Side-chain replacements in a minibinder against a Streptomyces protein

The target was a bacterial transcriptional activator domain-containing protein from Streptomyces, with this sequence: MITRIIDIAHTVATYRPPAGPHHDLTAARQAVATGLDVDESAELLYRDWMRVEYAAGNRSGLHTAITRVQQVNRALDCSLELETEQLINDLLNASHDRRAL

The starting design was a helical minibinder of 92 residues: SEEEERRRRIKKLALEAAAELKEKYEDEGNALFGSEEEFELALGVIAAIFAGVIISDPEKYKNKSDEEIKKILKSWIEEELLPVLEVERRSQ

In silico complex, binder last:
């Protein structure tokens, strides 16, 4: 049940072609929020959140998502998944490279 | 409060939209998700997400009727659902 809810939220958060009347980034943020209300430790959804904020050009939002997943894992005495660490590094490096824009 | 009543209205409309789509895609959805209960759960989660989208932007949606909001919600939920149903039929 909980794993199924997280998977559905992840699906909504990842598929965002610019088509139709709804706002893809807003829907993705709501999907992440819905899933994290059920399981605040779901690192998959923090990765989705980071990707959404990066795509939006929202550097403040990106850093908030990174800080939050680090705080949650620290509170649970868990290390970040390798995928999450790699994504943080990739997005921060890409964000730095975009500073000229 | 007025905001609480607005949120309840939108959530109710989202559940109605989910129920209508559950009926429309009953056979495909039950097969894809394994049961009627699982299909209903998936639609409910998607509906809650999209209710949240409407709730989060009151100025954009404040002058829309119940029928207009439900139509928007059905369109958004259906858009998420159809690609998943098509993949299931292809994989058998």
């Amino acid at each position: 049940m909980i794993t199924r809810i997280i998977d559905i939220a992840h699906t909504v958060a990842t598929y965002r072609p610019p088509a139709g009347p709804h706002h893809d980034l807003t829907a993705a943020r709501q999907a992440v929020a819905t899933g994290l209300d059920v399981d605040e430790s779901a690192e998959l959804l923090y990765r989705d959140w980071m990707r959404v904020e990066y795509a939006a050009g929202n550097r403040s939002g990106l850093h908030t998502a990174i800080t939050r997943v680090q705080q949650v894992n620290r509170a649970l005495d868990c290390s970040l998944e390798l995928e999450t660490e790699q994504l943080i590094n990739d997005l921060l490096n890409a964000s730095h490279d975009r500073r000229a824009l | 409060s007025e905001e609480e009543e607005r949120r309840r209205r939108i959530k109710k409309l989202a559940l109605e939209a989910a129920a209508e789509l559950k009926e429309k895609y009953e056979d495909e959805g039950n097969a894809l998700f394994g049961s009627e209960e699982e299909f209903e759960l998936a639609l409910g989660v998607i509906a809650a997400i999209f209710a949240g989208v409407i709730i989060s932007d009151p100025e954009k949606y404040k002058n829309k009727s119940d029928e207009e909001i439900k139509k928007i919600l059905k369109s958004w939920i259906e858009e998420e659902l159809l690609p998943v149903l098509e993949v299931e039929r292809r994989s058998q």

The site was a largely helical surface of the target. Along the binder's second helix, Leu41, Ala42, Val45 and Ile46 covered a nonpolar patch made of target Met1, Ile5 and Ile8. Binder Ile49, Phe50 and Val53 continued the strip across target Val12, Thr26, Ala27, Gln30, Ala31 and Thr34. Salt bridges joined binder Glu38 to target Arg4 and binder Glu80 to target Arg16.

All structures and outcomes here were computed, and none was measured in an assay. Each mutant was built on the best design so far, called the template, and compared with it.

The first mutant was F33E/S56A. Binder Phe33, in the first helix, had rested against target Arg4, while binder Ser56, in the second, had only grazed target Thr26 and Gln30. Relative to the template, the pair weakened the predicted association with the target. The mutant could not be placed reliably, so its contacts were unknown. Glutamate might seem a natural partner for arginine, but arginine also has a hydrocarbon stem, and losing nonpolar cover for it may have been costly. S56A could equally have contributed.

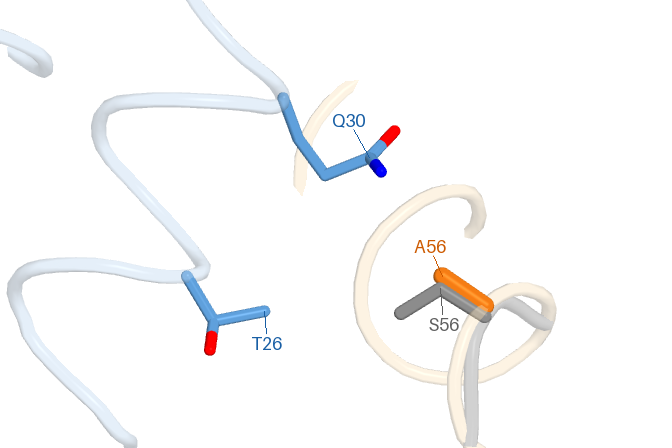
S56A near target Thr26 and Gln30, with the mutant laid onto the template's pose, the old side chain gray, the new one orange and target residues blue. Dashes in these pictures mark polar contacts in a single prediction; only those that persist from model to model count as bonds in the text.

P83A changed a proline in the binder's fourth helix that had made no lasting contact with the target. It was worth a look, because it improved predicted binding. The new Ala83 lay against target Tyr15. Proline lacks the backbone amide hydrogen used in helical hydrogen bonding, so alanine may have let the helix settle while offering a methyl group to the tyrosine ring. This mutant became the template.

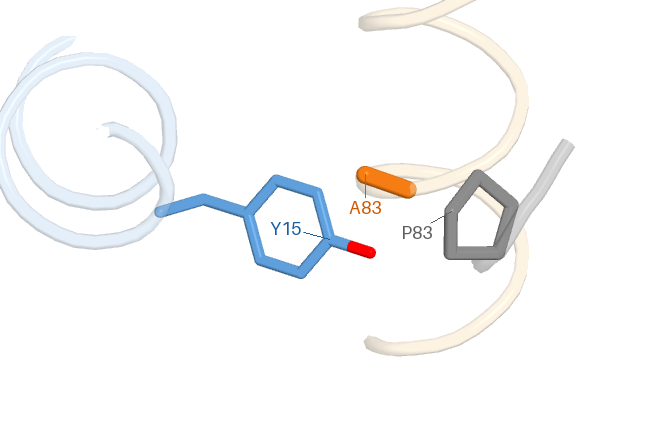
P83A beside target Tyr15.

A42S/I49M altered the second helix, where binder Ala42 had touched target Ile8 and binder Ile49 had nestled among target Val12, Gln30, Ala31 and Thr34. The predicted outcome was a large loss of affinity, and no dependable binding arrangement emerged. Serine may have put a hydroxyl against a nonpolar surface, or the long, flexible methionine may have fitted less well than the branched isoleucine.

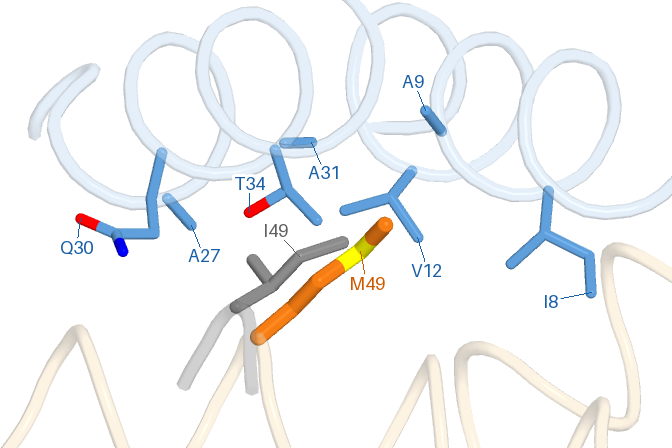
I49M among target residues including Val12, Gln30, Ala31 and Thr34.

F33K/I49W replaced the binder's phenylalanine at target Arg4 and its isoleucine between target Val12 and Ala31. Compared with the template, the modelled association was much weaker, and the binder's position was uncertain. Repulsion between lysine and Arg4 was one plausible cause, and crowding by the bulky tryptophan was another.

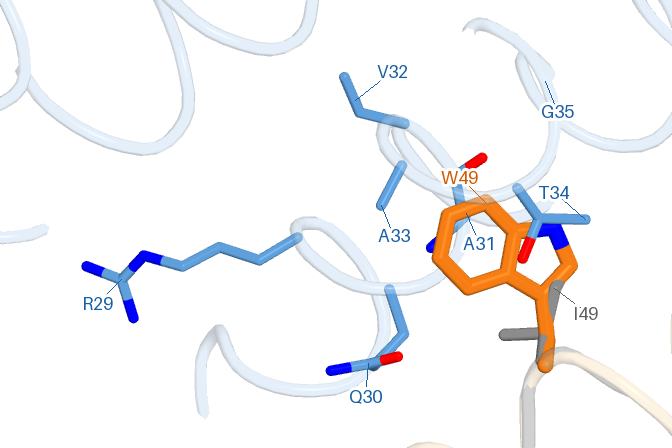
I49W laid onto the template's pose, beside the target stretch from Arg29 to Gly35.

Next came V45M/I49V/E79K. Binder Val45 had leaned on target Ile5 and Ile8, one helical turn from binder Ile49 in its niche, and binder Glu79 had hydrogen-bonded to target His22. The mutant was notable for sharply impairing predicted binding. Its contacts could not be read with confidence. Valine may have underfilled the niche, but the longer side chain at 45 and the reversed charge at 79 were also candidates.

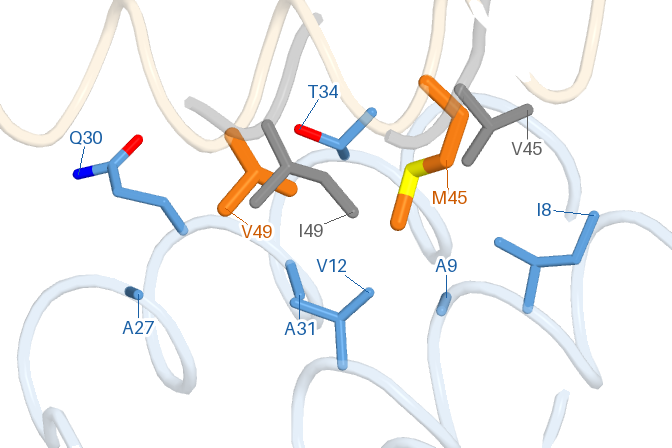
I49V and V45M with target residues including Ile8, Val12, Ala31 and Thr34.

E38L/I49S removed binder Glu38, which had touched target Met1 and paired with Arg4, together with the isoleucine facing target Val12 and Ala31. The computed result was a steep fall in affinity, with no settled placement on the target. Leucine cannot form a salt bridge, and serine offers little nonpolar surface, so the mutant probably gave up both charge pairing and packing.

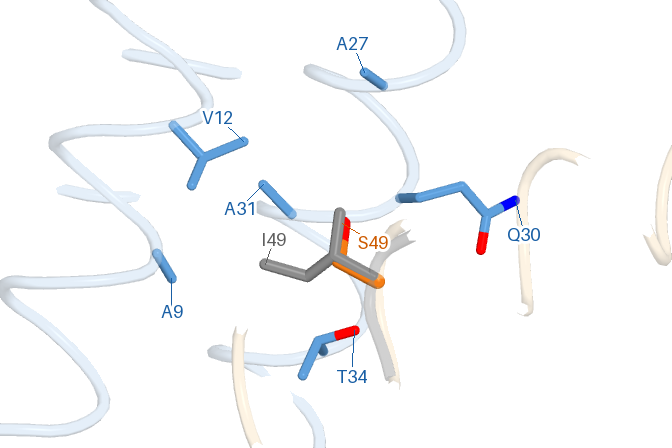
I49S superimposed on the template's pose, near target Val12, Gln30, Ala31 and Thr34.

V45R/I49W/G52Y enlarged three residues of the second helix. Binder Val45 had met target Ile5 and Ile8, binder Ile49 had occupied its usual niche, and binder Gly52 had just brushed target Gln30. Relative to the template, the predicted association weakened greatly. No trustworthy complex resulted. The added bulk may have held the helices apart, and a charged arginine was likely a poor match for the target's isoleucines.

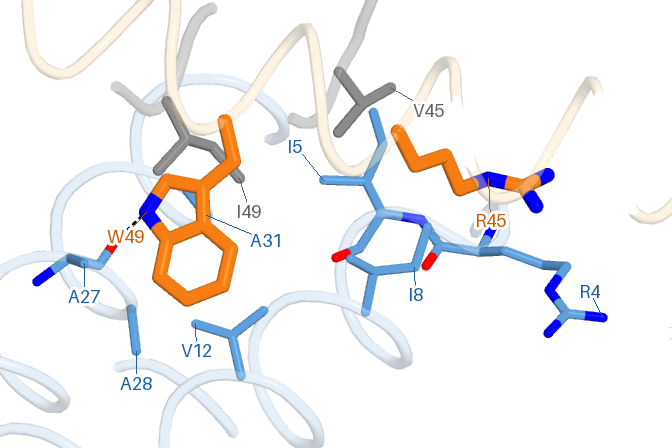
I49W and V45R with target residues including Ile5, Ile8, Val12 and Ala31.

I49L/F50A/A83L changed binder Ile49 again, along with Phe50, which in this template lay against target Arg16, and Ala83, the partner of target Tyr15. It merited attention because modelled binding suffered badly, leaving no reliable contacts to inspect. Leucine has isoleucine's size but branches differently, so shape may have mattered, as may the missing ring at 50 or the extra bulk at 83. Every mutant lacking Ile49 had fared much worse, yet each carried other replacements, so its importance remained an inference. The template still held only P83A.

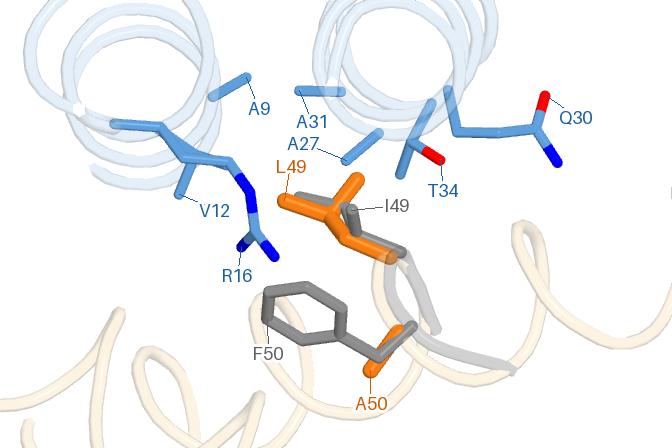
I49L and F50A with target residues including Val12, Arg16, Ala27 and Ala31.

F33L/L41E/E80K involved three helices. Binder Phe33 had contacted target Arg4, binder Leu41 had by then come to touch target Ile5, and binder Glu80 had lain on target Val12 while pairing with Arg16. The predicted outcome was a large gain of affinity, and all three replacements entered the template.

Binder Leu33 kept the packing against target Arg4 and added a backbone hydrogen bond to it, and binder Glu41 still touched target Ile5. Binder Lys80 stretched across target Val12 and Tyr15 and hydrogen-bonded to the Tyr15 backbone. Elsewhere, binder Glu79 reached target Pro17, and binder Val84 met target Ile8 as binder Ala42 left it. A better-seated fourth helix may have outweighed the lost salt bridge, and leucine, unlike the earlier glutamate and lysine, kept position 33 nonpolar. No single replacement could be given the credit.

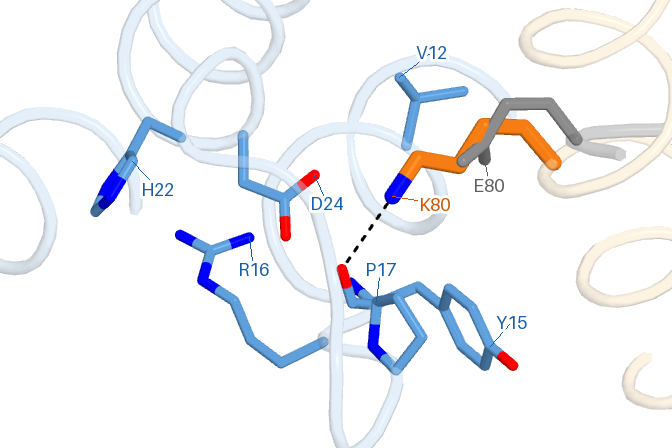
E80K with target residues including Val12, Tyr15, Arg16 and Asp24.

F50L trimmed a binder ring that now touched target Val12 and Ala27. Relative to the template, it did not appreciably alter the predicted association and was not kept. Leu50 only skimmed target Ala27, and binder Lys80 lost its hydrogen bond to target Tyr15. Neither that bond nor the aromatic ring therefore seemed essential.

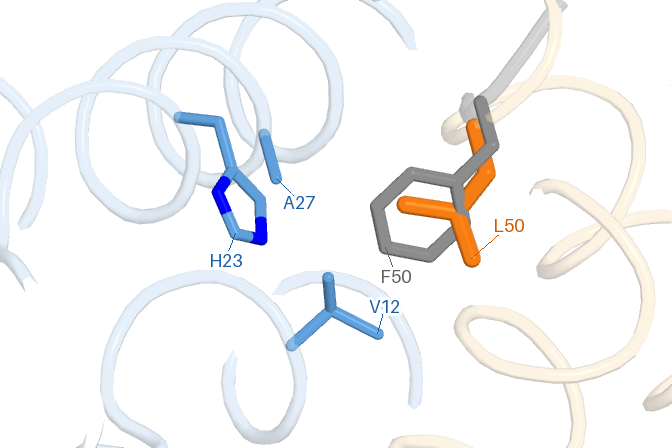
F50L near target Val12, His23 and Ala27.

In A19S/W76L, binder Ala19 of the first helix had no regular partner on the target, whereas binder Trp76 of the fourth had rested on target His23. The pair was instructive because it hardly moved predicted binding. Neither new residue held a contact with the target, suggesting that the tryptophan had added little. The template stayed as it was.

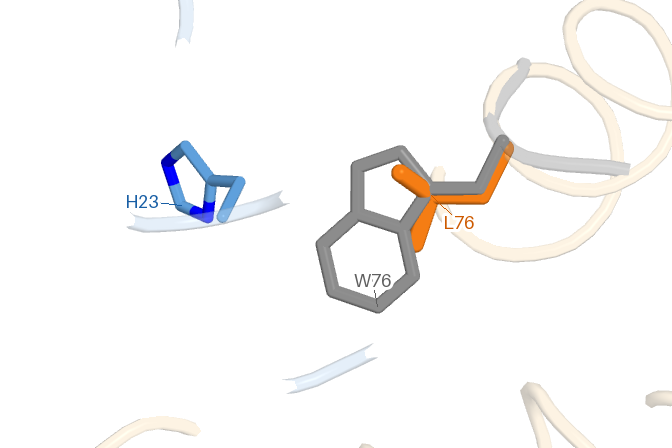
W76L beside target His23.

E38Y/S56R replaced the binder glutamate paired with target Arg4 and the binder serine at the fringe of target Thr26 and Gln30. The prediction was a large loss of affinity. Yet Tyr38 spread over target Met1, Arg4 and Ile8, Arg56 hydrogen-bonded to target Gln30, and binder Ala42 regained target Ile8. These additions apparently failed to make up for the lost salt bridge and the loss of binder Leu33's packing against Arg4, though either replacement could have been responsible.

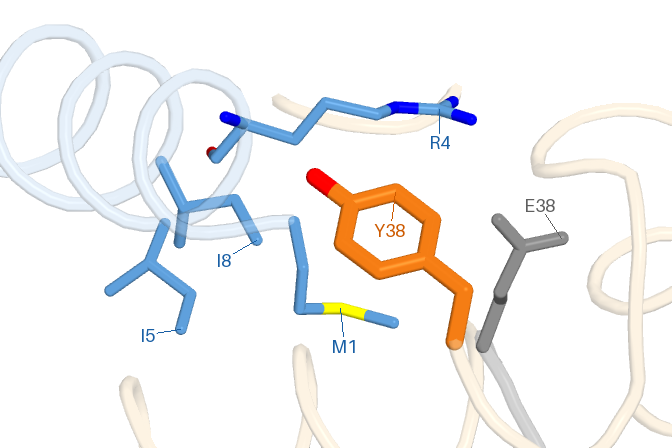
E38Y with target Met1, Arg4, Ile5 and Ile8.

A19S was then tried alone, at a binder position away from the interface. It left the modelled association about where the template had it. Ser19 likewise made no persistent contact with the target, the likely reason for the indifference, and it was not carried forward.

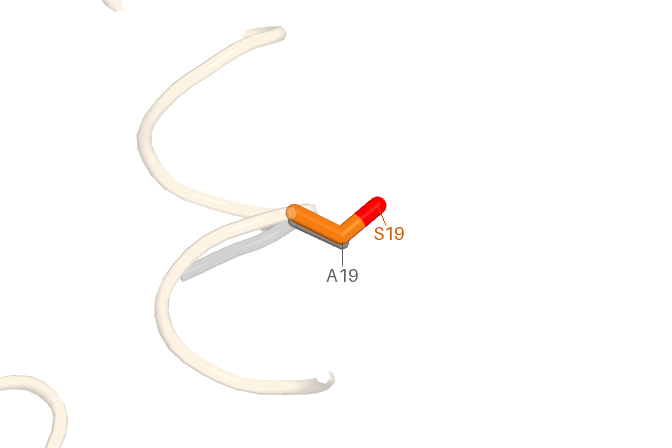
A19S, with no target residue near enough to be drawn.

V53M/E79Y followed. Binder Val53 had fitted against target Thr26, Ala27 and Gln30, and binder Glu79 had touched target Pro17 while lying near the like charge of Asp24. This mutant deserved a look because it severely impaired predicted binding. Met53 kept Thr26 and Ala27 but lost Gln30, and Tyr79 lay along target Pro17, Gly20 and Pro21. Binder Lys80 gained a hydrogen bond to the backbone of target Val12, but binder Leu33 and Val84 lost their packing against target Arg4 and Ile8, respectively. The larger side chains may have shifted the whole binder, outweighing any relief from charge repulsion.

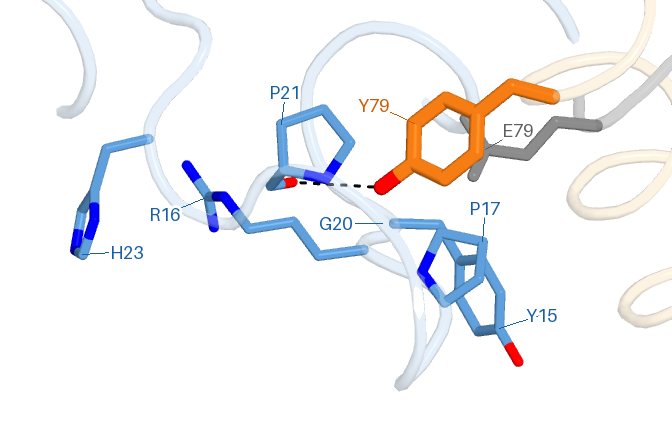
E79Y with target residues including Pro17, Gly20 and Pro21.

W76N/K80R changed the fourth helix, where binder Trp76 had touched target His23 and binder Lys80 had engaged target Val12 and Tyr15. The predicted outcome was a gain of affinity, and the mutant became the template. Asn76 held no contact with the target. Arg80 stayed against Val12 and Tyr15 and traded the backbone hydrogen bond for a salt bridge with target Asp24, while binder Glu79 left target Pro17 and hydrogen-bonded to Tyr15. Since losing the tryptophan had earlier made little difference, the new charge pair was the likelier cause, although K80R was never tried alone.

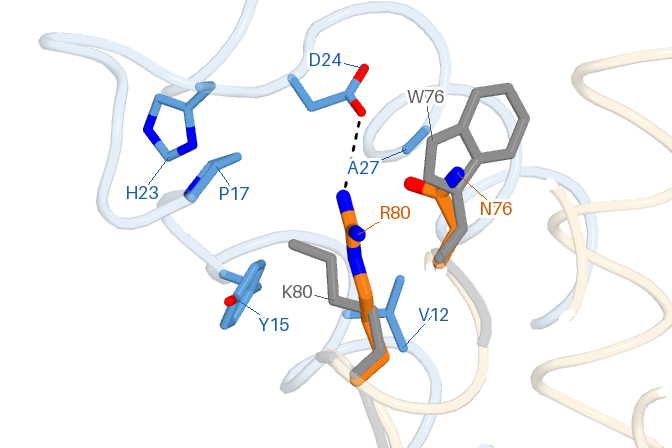
K80R and W76N with target residues including Val12, Tyr15, His23 and Asp24.

V84Y enlarged a valine in the binder's fourth helix that had sat against target Ile8 and Thr11. Relative to the template, the predicted association was essentially unchanged, and the replacement was not kept. Tyr84 retained those neighbors, reached target Asp7 and hydrogen-bonded to target Arg4. Binder Phe50 regained target Val12, but binder Glu41 lost both target Ile5 and a hydrogen bond to the Met1 backbone. The gains and losses may have cancelled.

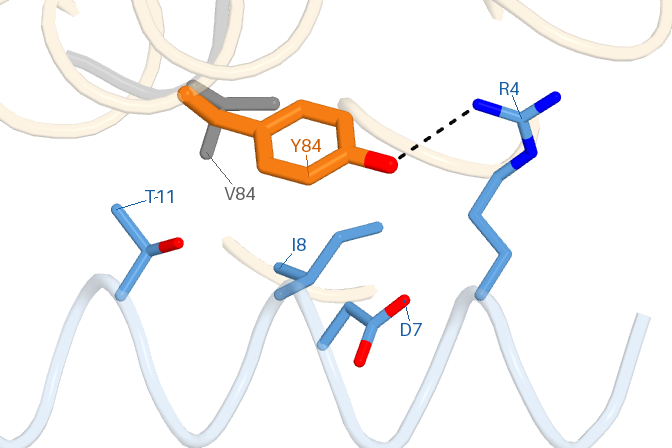
V84Y with target Arg4, Asp7, Ile8 and Thr11.

The best design overall carried F33L/L41E/W76N/E80R/P83A. Its interface was modelled with confidence, and it was predicted to bind far better than the starting design. Its sequence was: SEEEERRRRIKKLALEAAAELKEKYEDEGNALLGSEEEFEEALGVIAAIFAGVIISDPEKYKNKSDEEIKKILKSNIEERLLAVLEVERRSQ

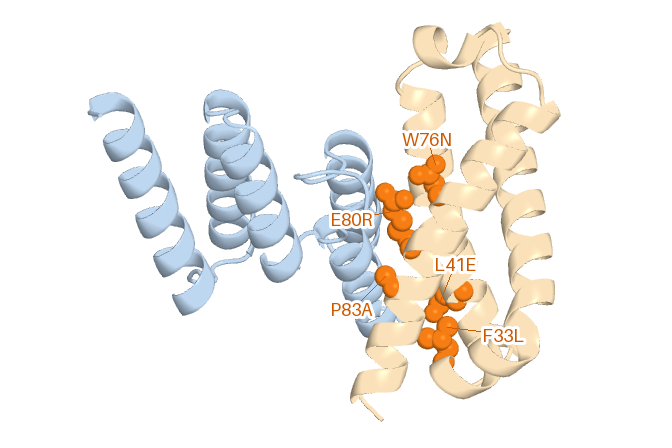
The whole final complex, with the target pale blue, the binder pale orange and the side chains that differ from the start as orange spheres.

Against this target, the predictions favored a strip of branched nonpolar side chains on the binder's second helix: Val45 and Ile46 over the target's Ile5 and Ile8 patch, Ile49 among target Val12, Gln30, Ala31 and Thr34, and Val53 against target Thr26, Ala27 and Gln30. Around target Arg4 they favored a nonpolar residue at binder position 33 and an acid at 38, with binder Glu41 accommodated beside target Met1. On the fourth helix they favored alanine over proline at 83, facing target Tyr15, and a long, positive side chain at 80, with arginine able to cross target Val12 and Tyr15 and reach Asp24. Binder positions 19, 50, 76 and 84 tolerated some change. The changes to avoid, all judged from combined replacements, were reshaping Ile49, adding bulk at 45, 52 or 53, placing a charge at 33, and giving up Glu38 or Glu79. Extra contacts from a larger side chain brought no predicted benefit when packing near the target's amino terminus was lost at binder position 33 or 41.